# A minibinder's interface with a DUF3786 protein

## The starting interface

We began with an 86-residue minibinder and its target, a DUF3786 domain-containing protein from Gammaproteobacteria. Every structure was computed, and effects on binding were scored by a model, never measured.

Target: MIEPNYIEIGTKEFSFTILNINPQKNLLPLTININGLSFGTLDSPTYMPSFIGDLKALVQGPFHKNYNLTIENFLENLCINQELIEHYRLTLEETFDDFSKIGVRNQESIFFLFKLHKNPFFIYPNLSEEIIYAEHVPINSVESALSELIKYVATLP

Starting binder: GAPTLTVTDRDGREVFRMEPGERDDFRERSLEERALLVIVYRADDRRPDRYVDRVARILGVDLSDGQREELFRQMERVREYLRERR

This is the structural model for those sequences.
Amino acid sequence: MIEPNYIEIGTKEFSFTILNINPQKNLLPLTININGLSFGTLDSPTYMPSFIGDLKALVQGPFHKNYNLTIENFLENLCINQELIEHYRLTLEETFDDFSKIGVRNQESIFFLFKLHKNPFFIYPNLSEEIIYAEHVPINSVESALSELIKYVATLP
Amino acid sequence: GAPTLTVTDRDGREVFRMEPGERDDFRERSLEERALLVIVYRADDRRPDRYVDRVARILGVDLSDGQREELFRQMERVREYLRERR
């Protein structure tokens, strides 16, 4: 009853925080932590097949690959080009729909852009509306965290 | 009164029921209820089959065509109710 209700999977650079109260394989409340910033909500469960599928496509799929992006240029190239924004859009799952989301990788890194919409459905005390949060992390950090998440989900009822 | 969302399986058994209630009680609801409320609130009319399919998968039920239509109508009523109380 008084035990910790949270599980963290991943590293400082990229991790998931999961609310571990009666967890189900397909429905887990979770947030994504990227370089100390938390996106998503623990107030509603995420449908895991959609979430995992989109992250797999980001890490492994050709659609989110762009080897011309660098740590130095990704923000400028992705902020203003509407075609690239739509091309690299991350959907994830309905509990993330308070955000506009972009994910794209080069040879070494994954680049994320998240923007919290006005009048969100959920409350995000540490984020400001309409601010673009741009982060980059090593591919291995995301890949490792995702692999561990998949293993954890497989143990659930 | 507030609309009720009810799902029955092909055998006619009720497998799920909820009232949307006030949004303030969201955290007291089951995981399934919270997921369904978010899906209902976010649904759009252009792809109704998509959202009905997601609800069926979350609840683990197989629905007839008639039951799918009934579920969609219930989702529309609940969505209208939720958006009016935002």

Let me show you how it sat, with three helices resting mostly on target loops. From helix 1, F26 lay against target S44, and R27 formed a salt bridge with target D43. Along helix 2, L31 met target Q24 and P45, R34 hydrogen-bonded to the backbone of target D43, and V38 touched target E94 and F122. Further along, Y41 leaned on target F121, while R42 touched target D97 and paired with D98. From helix 3, R54 engaged target Y47, S50 and E94, and I58 rested on target L27 and Y47.

Each design was made from the best binder so far, which I will call the reference, and compared with it. All substitutions were in the binder.

## Helices 1 and 2 and the loop around target P45

We started with F26I + E32D, in helices 1 and 2, and the design ranked far lower. The model could no longer place the binder reliably. F26 had rested on target S44, whereas E32 had only grazed target L27. Losing the aromatic ring seemed the likelier cause, although the pair could not establish that.

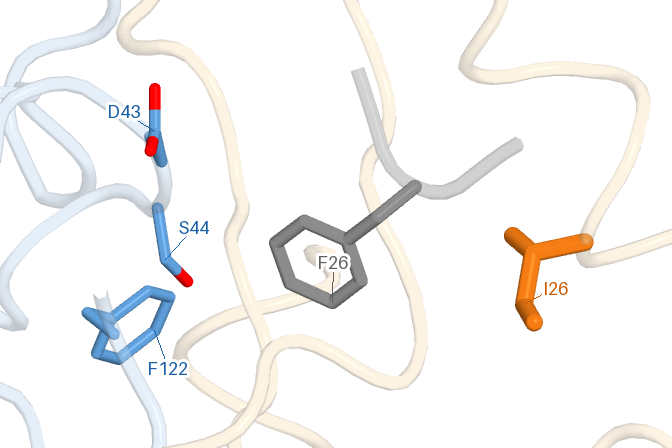
F26I overlaid on the reference pose near target D43, S44 and F122, with the old side chain gray, the new one orange and target residues blue. The close-ups each come from a single predicted structure, whose polar contacts are dashed; the text follows the consensus of the predictions, so the two can differ.

L31I, in helix 2, left the ranking essentially unchanged. Isoleucine kept the contact with target P45 and exchanged Q24 for L27, while binder V38 picked up target T95. Apparently, rearranging a hydrophobic side chain of the same size offered little. The reference stayed.

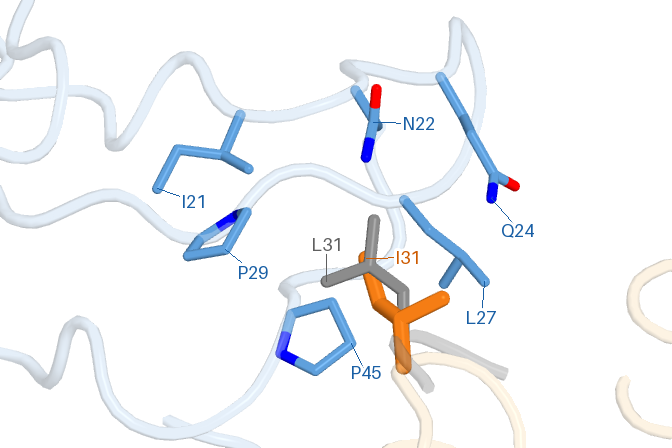
L31I among target I21, N22, Q24, L27, P29 and P45.

With R34Y + R86S, the predicted effect was strongly negative. No dependable bound arrangement emerged. R86, at the binder's end, had made no lasting contact, but R34 in helix 2 had bonded to the backbone of target D43. Arginine's flexible reach and hydrogen-bond donors suit an exposed loop backbone, and a rigid tyrosine may have been unable to stand in.

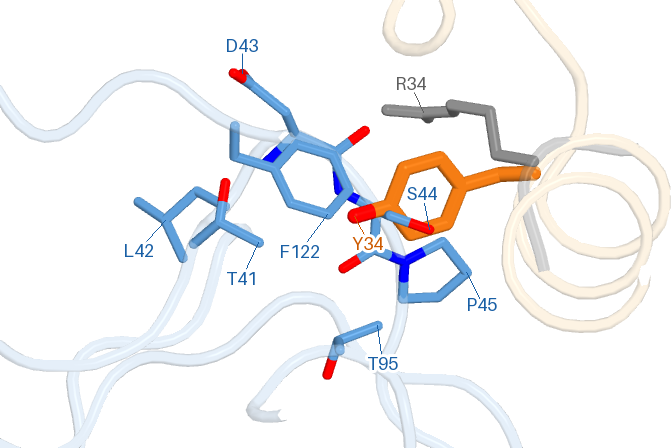
R34Y overlaid on the reference pose, with target L42, D43, S44, P45 and F122.

Next came L31W, and the modelled interface improved greatly. Leucine had touched target Q24 and P45. Tryptophan kept P45, reached target L19 and P29, and hydrogen-bonded to the backbone of target I21. Think about what an indole offers: a broad nonpolar face for leucine and proline, plus an NH donor. Neither leucine nor isoleucine has that combination, which plausibly explained the gain.

Elsewhere, binder R34 settled against target S44 and binder Y51 against target E94, although R27 lost its salt bridge to target D43. This design became the reference.

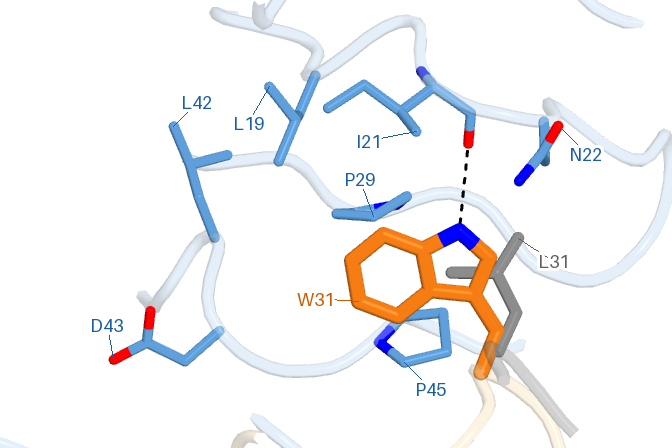
L31W with target L19, I21, N22, P29 and P45.

R23M + A35T made the design much less likely to bind, by the model. Its position on the target became uncertain. R23, in helix 1, had hydrogen-bonded to the backbone of target F121, and methionine's side chain has no donor. A35, in helix 2, had lightly brushed target L27, S44 and P45, where a branched threonine might have been crowded. Either substitution could have been responsible.

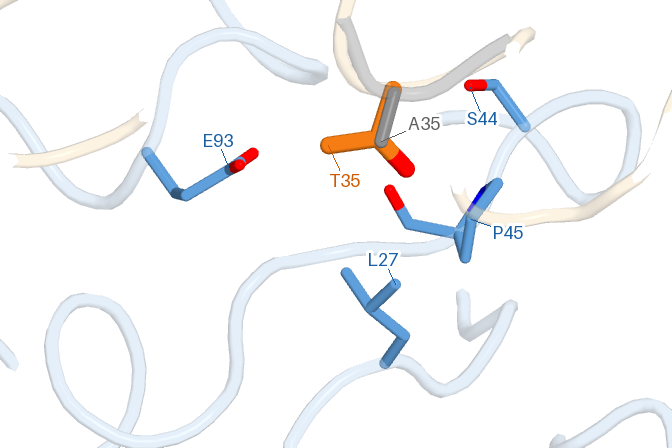
A35T overlaid on the reference pose beside target L27, S44, P45 and E93.

## The binder's loops and the surface near target F121

R10E made no appreciable difference by the score. Neither residue at this loop position held a contact with the target, so reversing the charge presumably had little to act on. We kept the reference.

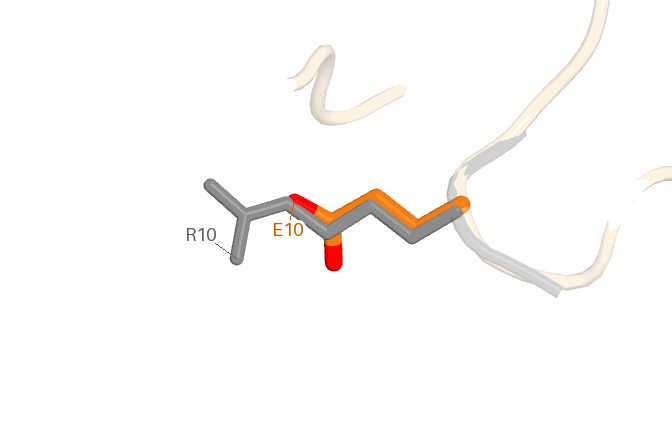
R10E, with no target residue near enough to draw.

The design carrying R47M + R86Y ranked higher. Both positions lay in loops. Position 47 had no persistent target contact before or after, but tyrosine gave the previously unengaged position 86 a partner in target F121. Binder R27 also regained its salt bridge to target D43. The meeting of two aromatic rings was an appealing explanation, though neither substitution was tested alone. Both were carried forward.

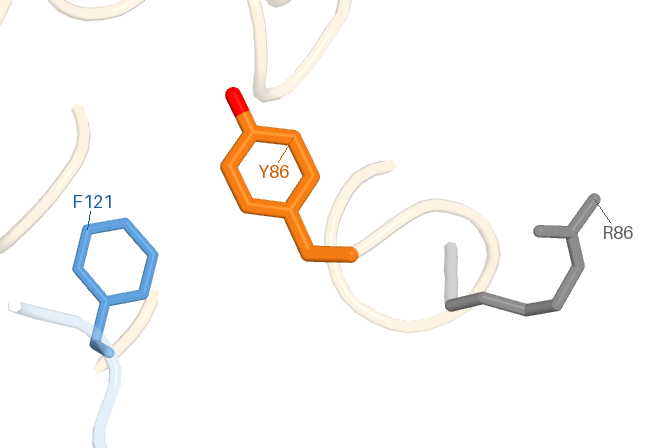
R86Y beside target F121, with the previous binder overlaid on the new pose.

After R42E + Y86F, the modelled interface deteriorated sharply. The model found no convincing placement. R42, in helix 2, had lain against target E94 and D97 and formed a salt bridge with D98, so glutamate probably faced repulsion from that acidic patch. Phenylalanine at 86 retained the ring that had met target F121 and looked the milder change, but its share remained unknown.

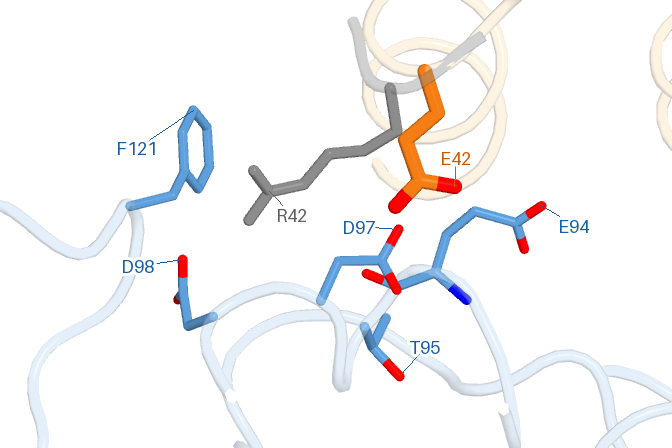
R42E overlaid on the reference pose, facing target E94, T95, D97, D98 and F121.

## Helix 1 and the start of helix 2

F26L, on its own, proved far inferior by the score. In the reference, F26 lay against target S44, F121 and F122; leucine merely skimmed D43 and F122. Binder R27 lost its bridge to target D43, and W31 lost touch with target N22. Notice that hydrophobicity alone was apparently insufficient: this site seemed to need the ring's reach and flat shape.

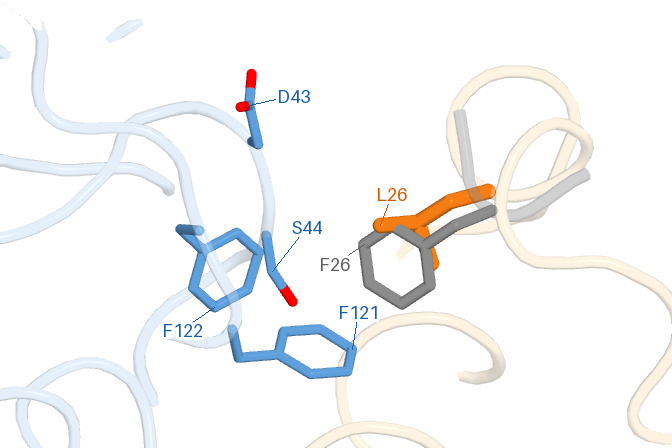
F26L with target D43, S44, F121 and F122.

For F26S, the predicted effect was strongly negative. Serine kept none of the ring's contacts, and the bridge from R27 to target D43 disappeared again. A new backbone hydrogen bond between binder R34 and target S44 did not compensate. Together with leucine and the earlier isoleucine, this suggested that smaller side chains could not span the two target loops.

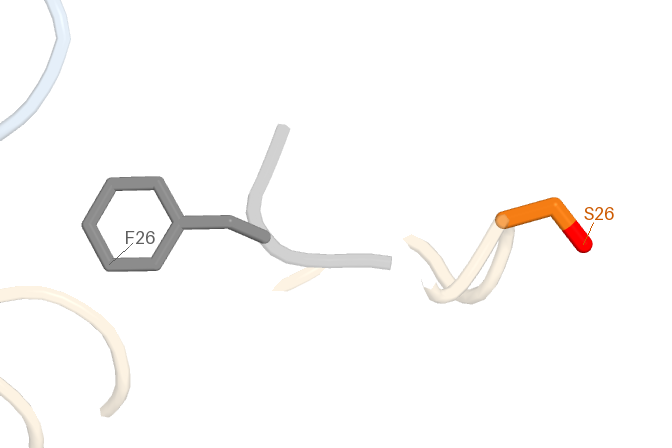
F26S with the previous binder overlaid on the new pose and no target residue close enough to show.

R23F + W31L ranked far below the reference. Phenylalanine at 23 lost arginine's hydrogen bond and packing with target F121. Leucine at 31 touched target Q24, L27, P29 and P45, but gave up L19, N22 and the bond to I21. Binder F26 and Y86 also let go of target F121, and R34 of target S44. Undoing the tryptophan was probably costly, and R23F may have added to the loss.

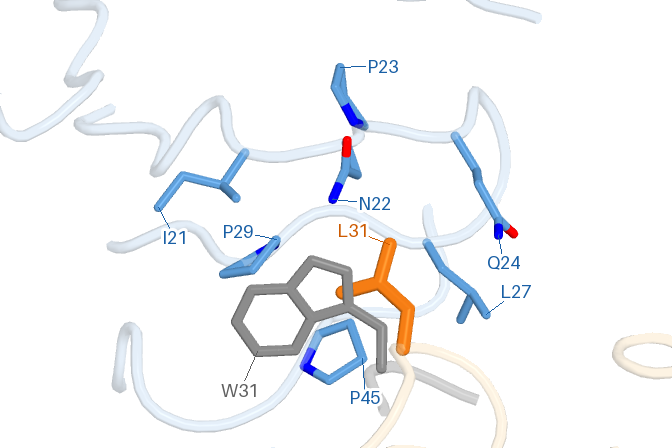
W31L among target I21, N22, Q24, L27, P29 and P45.

## Helices 2 and 3 around target L27 and Y47

By the model, R42Y + I58W was much less likely to bind. No trustworthy complex was predicted. Tyrosine removed the positive charge that had paired with target D98, while tryptophan added bulk in helix 3, where I58 had fitted against target L27 and Y47. Lost attraction, crowding or both could have been at work.

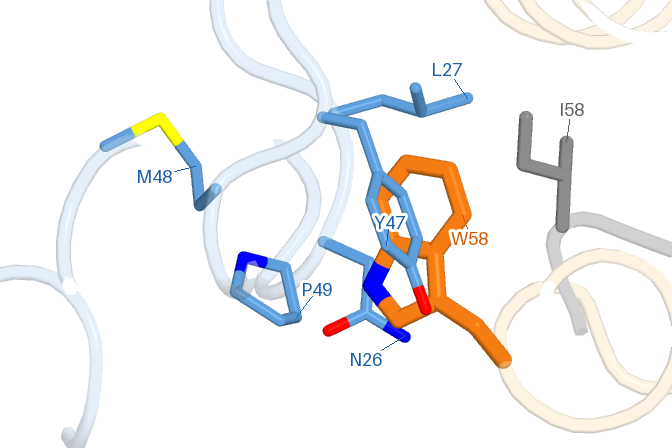
I58W overlaid on the reference pose near target N26, L27, Y47, M48 and P49.

With V38N + I58H, the modelled interface deteriorated badly. The binder's placement was left unresolved. V38 had rested against target E94 and F122, and I58 against target L27 and Y47. Both substitutions put polar groups into packing positions, where they may have had to shed water without gaining hydrogen-bond partners.

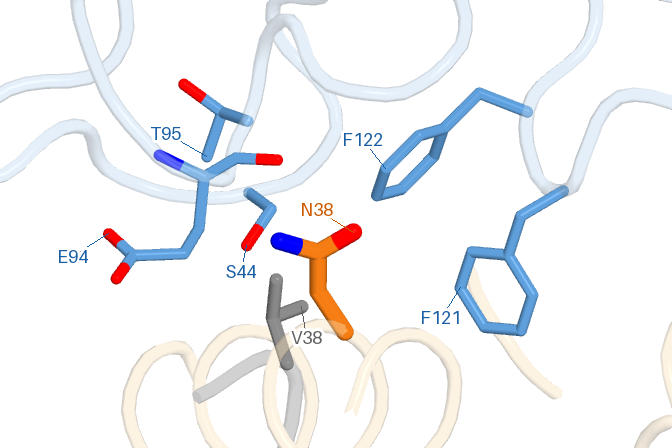
V38N with target S44, E94, T95, F121 and F122.

W31V + E32I came out inferior by the score. Valine reached only target L27 and P45, losing L19, N22, P29 and the hydrogen bond to I21, and binder R34 stopped packing against target S44. Position 32 just grazed target L27 with either side chain, so the missing indole was the more plausible cause.

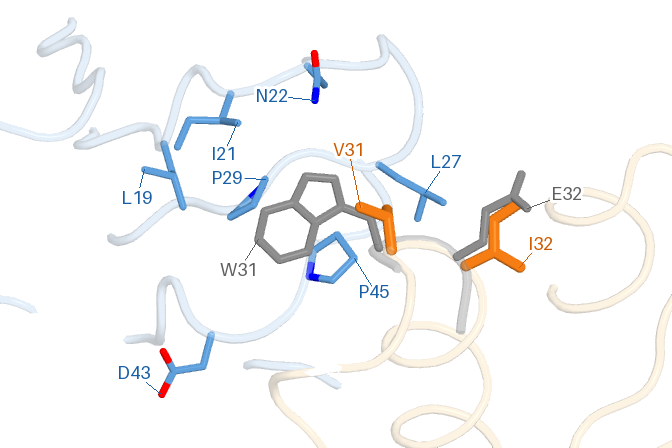
W31V + E32I near target L19, I21, N22, L27, P29 and P45.

## Strand 2 and helix 4, outside the contact surface

F16L + E80D had a positive predicted effect. Neither position, in strand 2 and helix 4 respectively, held a target contact before or after. Binder R50, in helix 3, gained a salt bridge with target E94. A small adjustment of the fold was conceivable, but the contacts did not explain how either substitution helped. Both were retained.

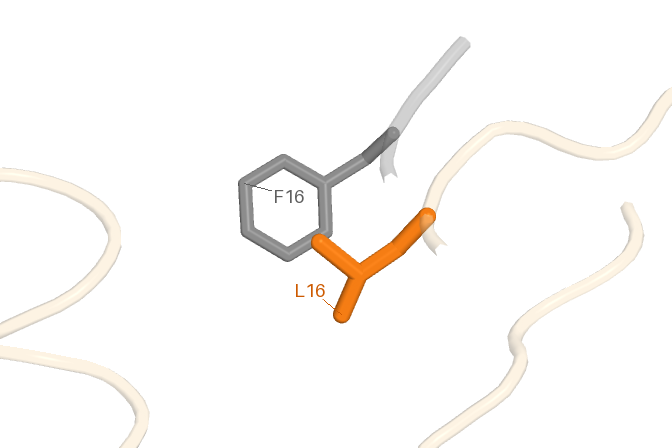
F16L, with no target residue within drawing distance.

## The whole interface

That design was the best overall. It combined F16L + L31W + R47M + E80D + R86Y, ranked far higher than the start, and had a confidently predicted interface.

Final binder: GAPTLTVTDRDGREVLRMEPGERDDFRERSWEERALLVIVYRADDRMPDRYVDRVARILGVDLSDGQREELFRQMERVRDYLRERY

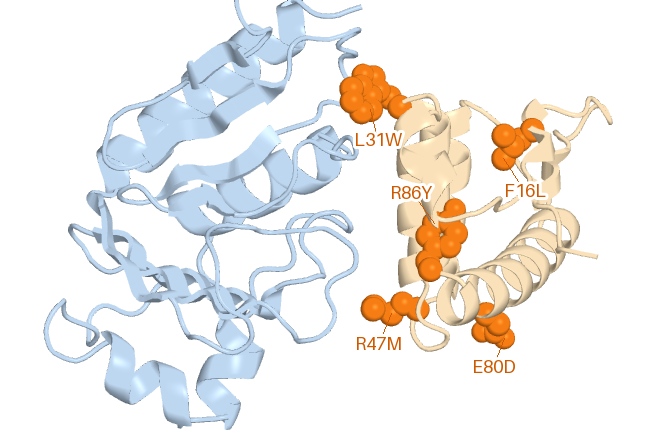
The final complex, with the target pale blue, the binder pale orange and side chains differing from the start as orange spheres.

So what did this target want? The predictions most clearly favored two binder aromatics: tryptophan at 31, covering target L19, P29 and P45 while bonding to the I21 backbone, and phenylalanine at 26, spanning target S44, F121 and F122. Tyrosine at 86 joined binder Y41 against target F121, although its benefit was seen only in a pair.

The favored designs also relied on arginine, with binder R42, R50 and R54 meeting the acidic target E94 and D98, and binder R23 and R34 bonding to loop backbones. Compact nonpolar residues at binder positions 35, 38 and 58 completed the packing. That advice rested on contacts and paired substitutions, so hold it more loosely.

The predictions argued against shrinking positions 26 or 31 and, more tentatively, against replacing the contacting arginines, facing the acidic loop with negative charge, or putting polar or bulky groups into those compact packing sites.